Client: The target is a tautomerase from Gammaproteobacteria: MPYVNIQITKGASKQQKAALVQDVTDSLARVLGKKPEHTHVVIQEIEEENWGFAGLLTDEWKKQQKE

The starting minibinder is: DEEEEELEEEIREQARFLRRILRRLGFSEEDMQLVVEIFVRSARRLLKSRGGSPILSLKVEAERDPNDGSVLSVTLLIVDKNGFFIRIEIVFDD

Predicted starting complex, target first:
Amino acid sequence: MPYVNIQITKGASKQQKAALVQDVTDSLARVLGKKPEHTHVVIQEIEEENWGFAGLLTDEWKKQQKE
Amino acid sequence: DEEEEELEEEIREQARFLRRILRRLGFSEEDMQLVVEIFVRSARRLLKSRGGSPILSLKVEAERDPNDGSVLSVTLLIVDKNGFFIRIEIVFDD
């Protein structure tokens, strides 16, 4: 039973997430023969203040890239 | 448009890089095809809407069964210059 976990910084629409679930499920079916009815895809949106990179929260990190 | 074409070209470059890493890690052709396809499709879905920013880094890690070397899971971490971070963990059967 395939299980795919996807974590993203917040900003994806429901439509984008639905398409992603379909893409991942389809790829597993076509490439590995996994049954869609057995495939779980979980999408977790993470607020930028909860995702750190290079010692900074994402919202602060982004400000430094623009400067 | 030109930014969309630049993102597509960067996705292709990163896909070639990812394929090279997976081959070095000993992935089968099927598993490599799956991982690369999921990367490409996810990047298209999630990065285009965010202005097509260049991918800053792409990292891959794998966990394997010590008895037969089969891949138990693979994790991709994608960071772009606009601060869009994507972590994808694929857990294979059983």

Consultant: All structures and binding outcomes here are computed predictions, not measurements.

Client: How does L34F+R41Q+F84I+I90W alter the binder's recognition of the target?

Consultant: Predicted recognition worsens greatly, so the starting design remains the reference. In the binder's second helix, R41 forms salt bridges with target D23 and D26, which neutral glutamine loses. F34 and W90 add bulk without gaining partners, so the blame may be shared.

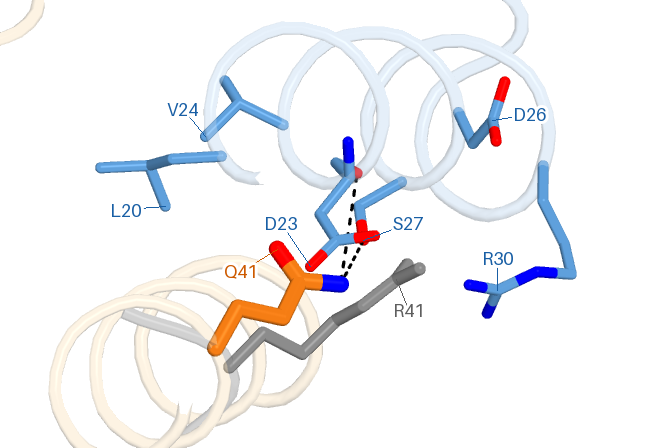
R41Q near target D23, D26 and S27, with the old side chain gray, the new one orange and target residues blue. Here and below, any dashes link polar atoms that lie close in one sampled model; only those that persist from model to model count as bonds in the text.

Client: Is complex formation favoured by F84L+F85D+R87V?

Consultant: It is predicted to be disfavoured. On the binder's third strand, F85 nestles against target W51, F53, T58 and W61. Of these, aspartate keeps only W51, and its charge probably suits that aromatic patch poorly. V87 also loses a side-chain hydrogen bond to target Q7.

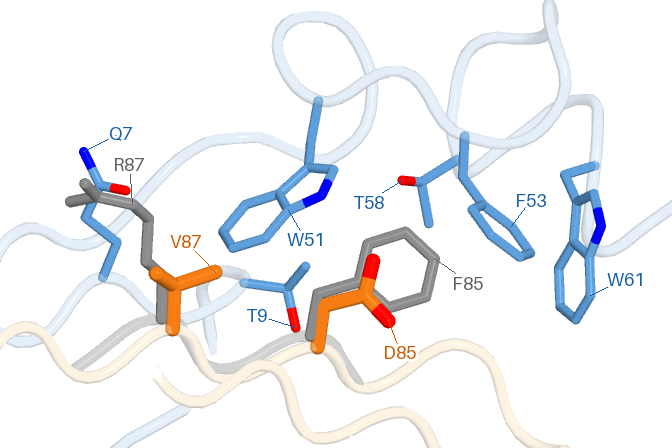
F85D+R87V with target Q7, W51, F53 and W61.

Client: Is Q33N+L46R+L77Y+I86L favourable for binding?

Consultant: Strongly unfavourable, by prediction. Binder L46, on the second helix, rests against target I8 and L20, while arginine finds no stable partner, plausibly because that surface is nonpolar. N33 also largely withdraws from target V31.

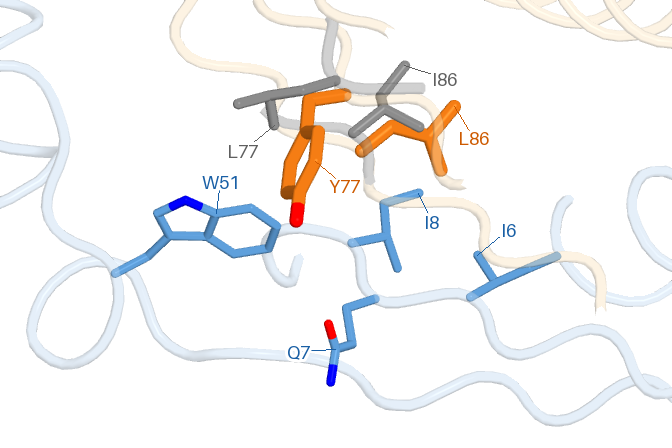
I86L+L77Y near target I8 and W51.

Client: Would the binder bind better or worse after E30Q+L56I+V91T?

Consultant: Neither; expected binding is similar, so the reference stands. Q30 gains a hydrogen bond to the backbone of target V31, and I56 still meets target W61. T91 loses packing against target Y3 but preserves their backbone pairing.

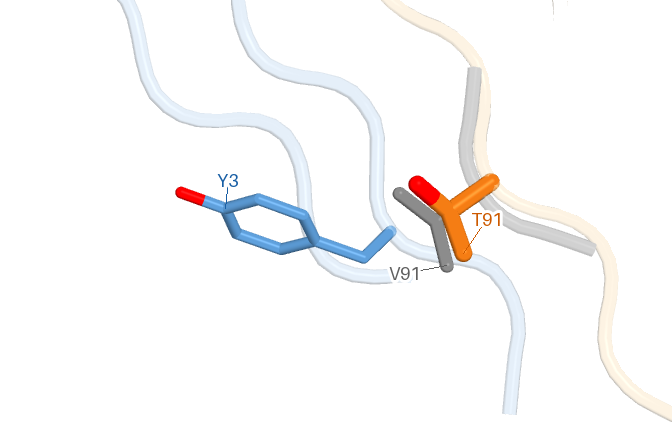
V91T beside target Y3.

Client: Does E30K+Q33R+L34A tend to improve or spoil binding?

Consultant: It is predicted to do neither. The smaller A34 gives up target S27 and L28, though binder I38 picks up the latter. R33 brings a positive charge near target R30, a possible repulsion.

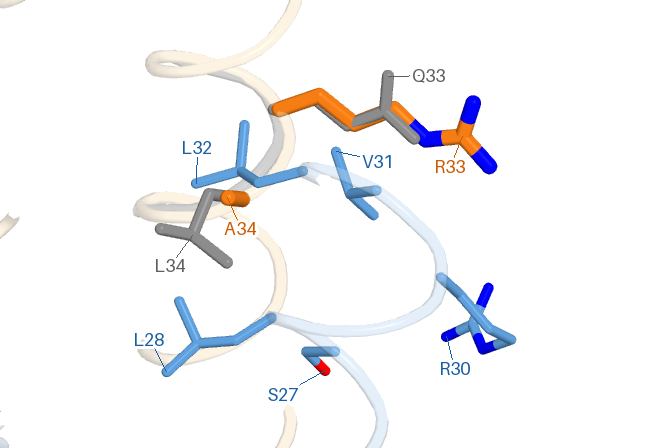
L34A+Q33R near target L28, R30 and V31.

Client: Summarise the binding consequence of E30K+L34A+S42V.

Consultant: Enhanced predicted binding, and this becomes the reference. On the second helix, S42 only grazes target L20, whereas valine settles against it, a sensible hydrophobic match. Relative to the previous round, this both adds S42V and omits Q33R, so either difference could matter.

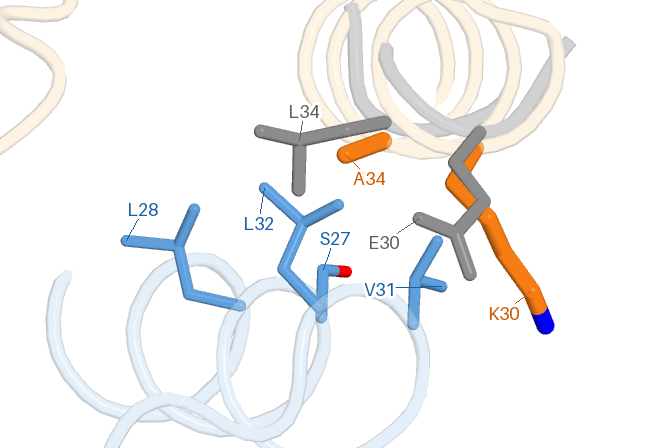
L34A+E30K near target L28, V31 and L32.

Client: How does G52I+F84V+D94N alter recognition by this new reference?

Consultant: Predicted recognition is essentially unchanged. Binder loop positions 52 and 94 have no lasting target contact before or after, and position 84 still only brushes target T9.

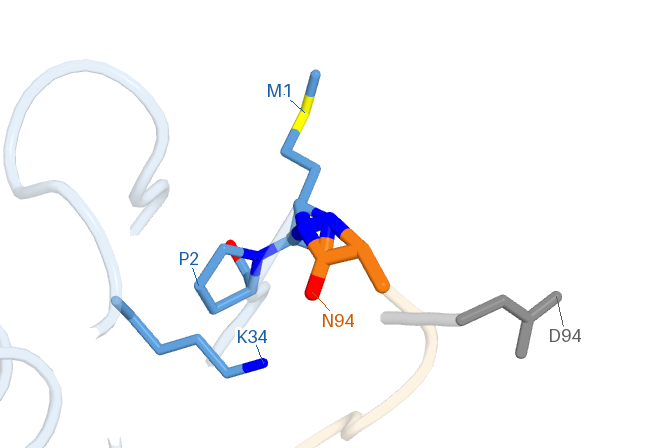
D94N with target M1, P2 and K34.

Client: Is complex formation favoured or disfavoured by F17R+D31L+V79K?

Consultant: Neither, in the predictions. L31 gains contact with target L32, while K79, on the second strand, keeps target F53 but loses W61. These effects may cancel. Binder position 17 stays off the interface.

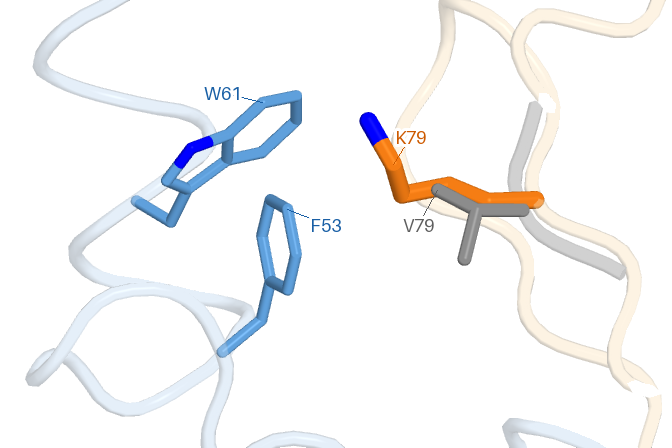
V79K beside target F53 and W61.

Client: State whether R41W+R50L+K81Q+R87T is favourable for binding.

Consultant: It is computed to be unfavourable. W41 still hydrogen-bonds to target S27 but cannot form salt bridges with target D23 and D26. L50 also loses a hydrogen bond to the backbone of target T9. The added nonpolar contacts apparently fail to compensate.

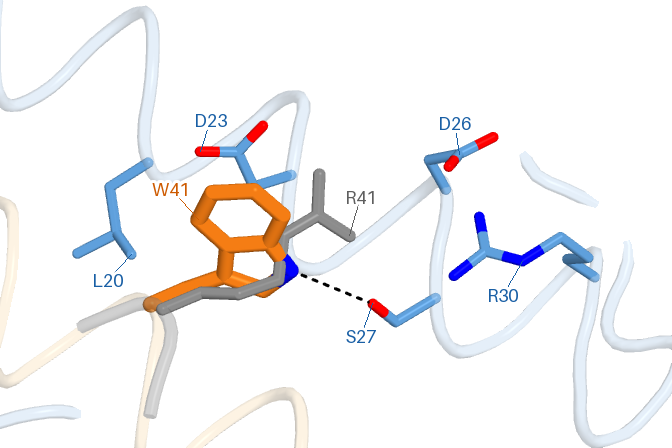
R41W near target D23, D26 and S27.

Client: Would binding be better or worse after E37A+R41H+L46N?

Consultant: Worse, the predictions suggest. A37 drops the salt bridge to target R30, H41 drops those to target D23 and D26, and polar N46 leaves target L20. The helix loses charged and hydrophobic contacts together, so their costs cannot be separated.

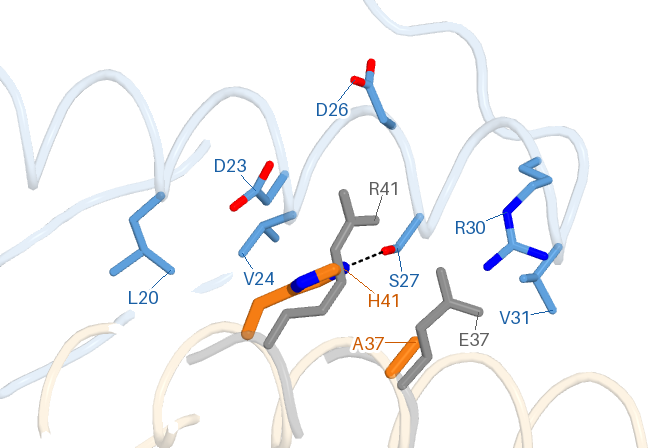
R41H+E37A with target D23, D26, S27 and R30.

Client: Does E37Y+L56N+E89H+D93W improve or spoil binding?

Consultant: It tends to spoil modelled binding. Y37 exchanges its polar bonds to target S27 and R30 for contact with V31. On the first strand, N56 lets go of target W61, and near the binder's end, W93 loses a hydrogen bond to the backbone of target M1. Any of these may contribute.

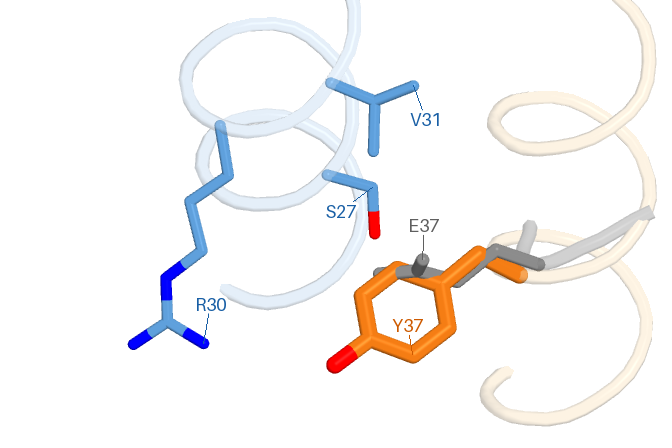
E37Y near target S27, R30 and V31.

Client: What is the binding consequence of R41Y+R50L+D80S+R87K?

Consultant: Reduced predicted binding. Y41 lies against target D23 but has no salt bridges, again suggesting that this acidic spot prefers a positive charge. However, L50 also loses target T9 and G11, and K87 loses the side-chain hydrogen bond to target Q7.

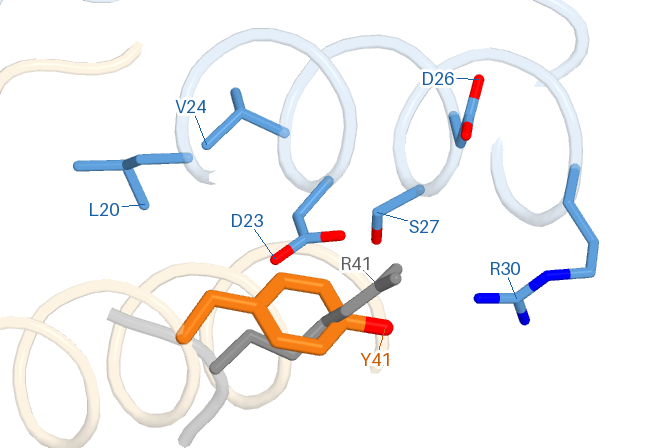
R41Y near target D23, D26 and S27.

Client: How does I38V+L46E+I86Y alter recognition?

Consultant: Predicted recognition worsens. The shorter V38 retains target V24 but no longer reaches S27 or L28. E46 leaves target L20 and puts a charge against nonpolar target I8, which the larger Y86 also touches. A poorer hydrophobic fit is a likely explanation.

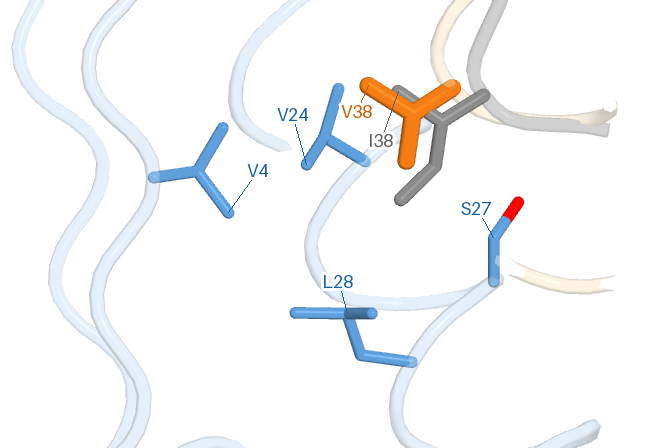
I38V with target V24, S27 and L28.

Client: Does D31E+Q33E+R50E favour complex formation?

Consultant: Computed formation is about the same. E33 still touches target V31. Reversing the charge at binder position 50 removes contacts with target T9 and G11, suggesting these are dispensable or offset by binder F84's new ones with target I8 and K10.

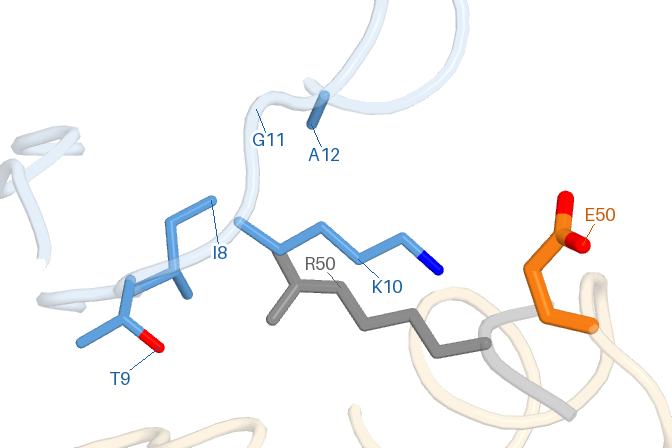
R50E near target T9, K10 and G11.

Client: Is E37W+R87S+E89T favourable or unfavourable?

Consultant: It looks neutral in the predictions. W37 loses the salt bridge but lies across target S27, R30 and V31, which may compensate. S87 and T89 retain backbone hydrogen bonds with target Q7 and N5, so strand pairing survives shorter side chains.

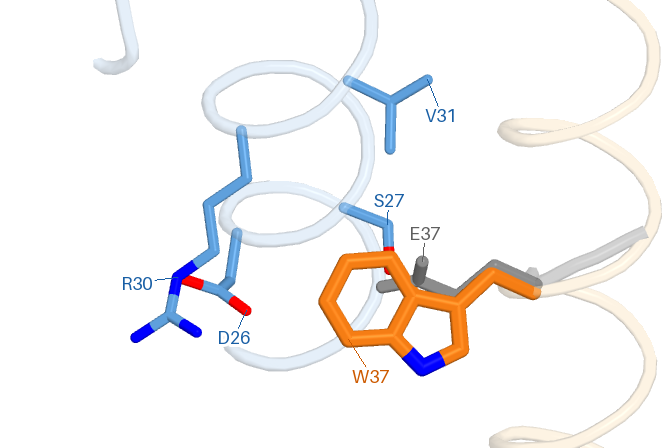
E37W beside target S27, R30 and V31.

Client: Would the binder do better or worse with L46M+R50K+F84M?

Consultant: Predicted binding is similar. Unlike the polar replacements at binder position 46, methionine preserves the hydrophobic contact with target L20. K50 loses target T9 and G11 without evident net cost.

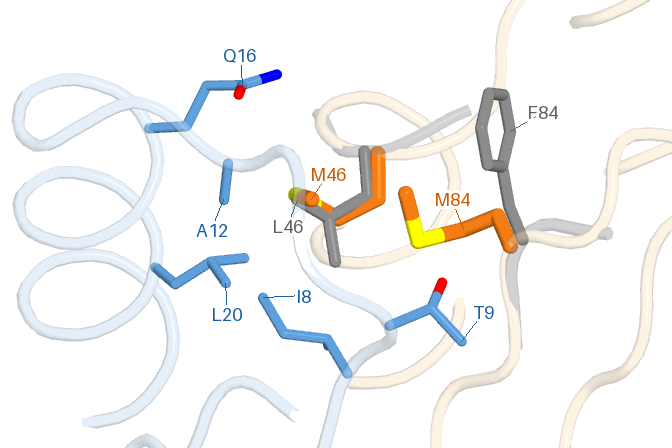
L46M+F84M near target I8, T9 and L20.

Client: Does V35S+D80A+F84V+D94N tend to improve or spoil binding?

Consultant: It improves predicted binding and becomes the reference. The mutated residues' contacts don't explain why, since they touch the target faintly at most. Elsewhere, binder L46, K81 and D93 gain contacts with target I8, Q65 and P2, respectively. F84V+D94N also appears in a neutral round, hinting at an indirect effect of V35S or D80A, though neither is isolated.

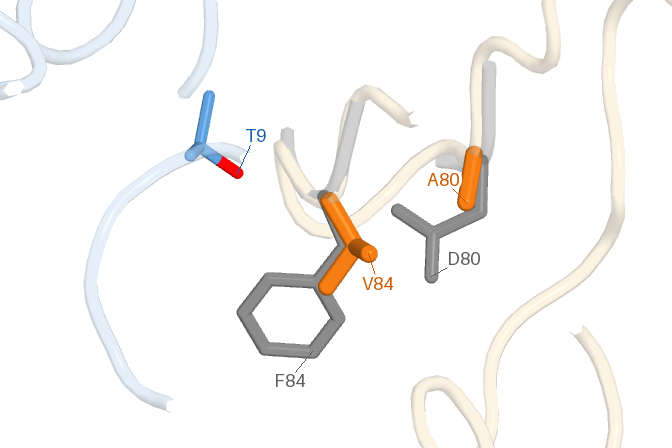
D80A+F84V with target T9.

Client: Which design is best overall?

Consultant: The predictions favour the one carrying E30K+L34A+S42V and V35S+D80A+F84V+D94N, whose interface is confidently modelled: DEEEEELEEEIREQARFLRRILRRLGFSEKDMQASVEIFVRVARRLLKSRGGSPILSLKVEAERDPNDGSVLSVTLLIVAKNGVFIRIEIVFDN

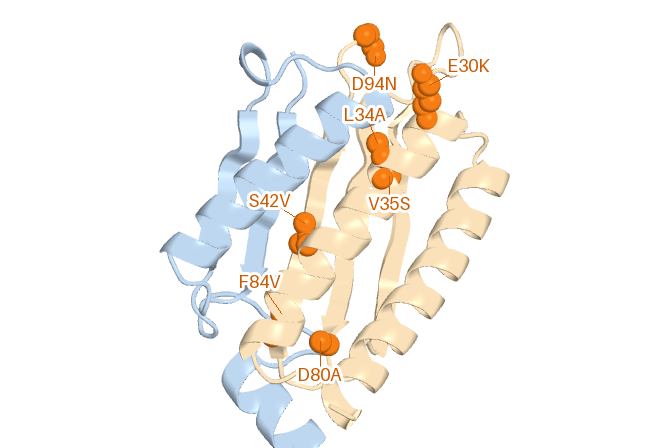
The final complex, with the target pale blue, the binder pale orange and side chains that differ from the start as orange spheres.

Client: What does this target want from a binder?

Consultant: The predictions favour a helix lying along the target's helix and a strand pairing with the backbone of target Y3, N5, Q7 and T9.

On the binder's helix, they favour arginine at 41 facing target D23 and D26, with hydrophobic residues at 38, 42 and 46 covering target I8, L20, V24 and L28. Alanine suffices at binder position 34, and glutamate at 37 complements target R30, though tryptophan appears tolerated. In the binder's sheet, they favour aromatic F85 against target W51, F53 and W61, with leucine or isoleucine at 56. Binder positions 50, 84, 87 and 89 look more permissive.

Avoid removing the charge of binder R41, putting polar residues at 46 or 56, or placing an acid at 85. Each accompanies poorer predicted binding, although always alongside other mutations.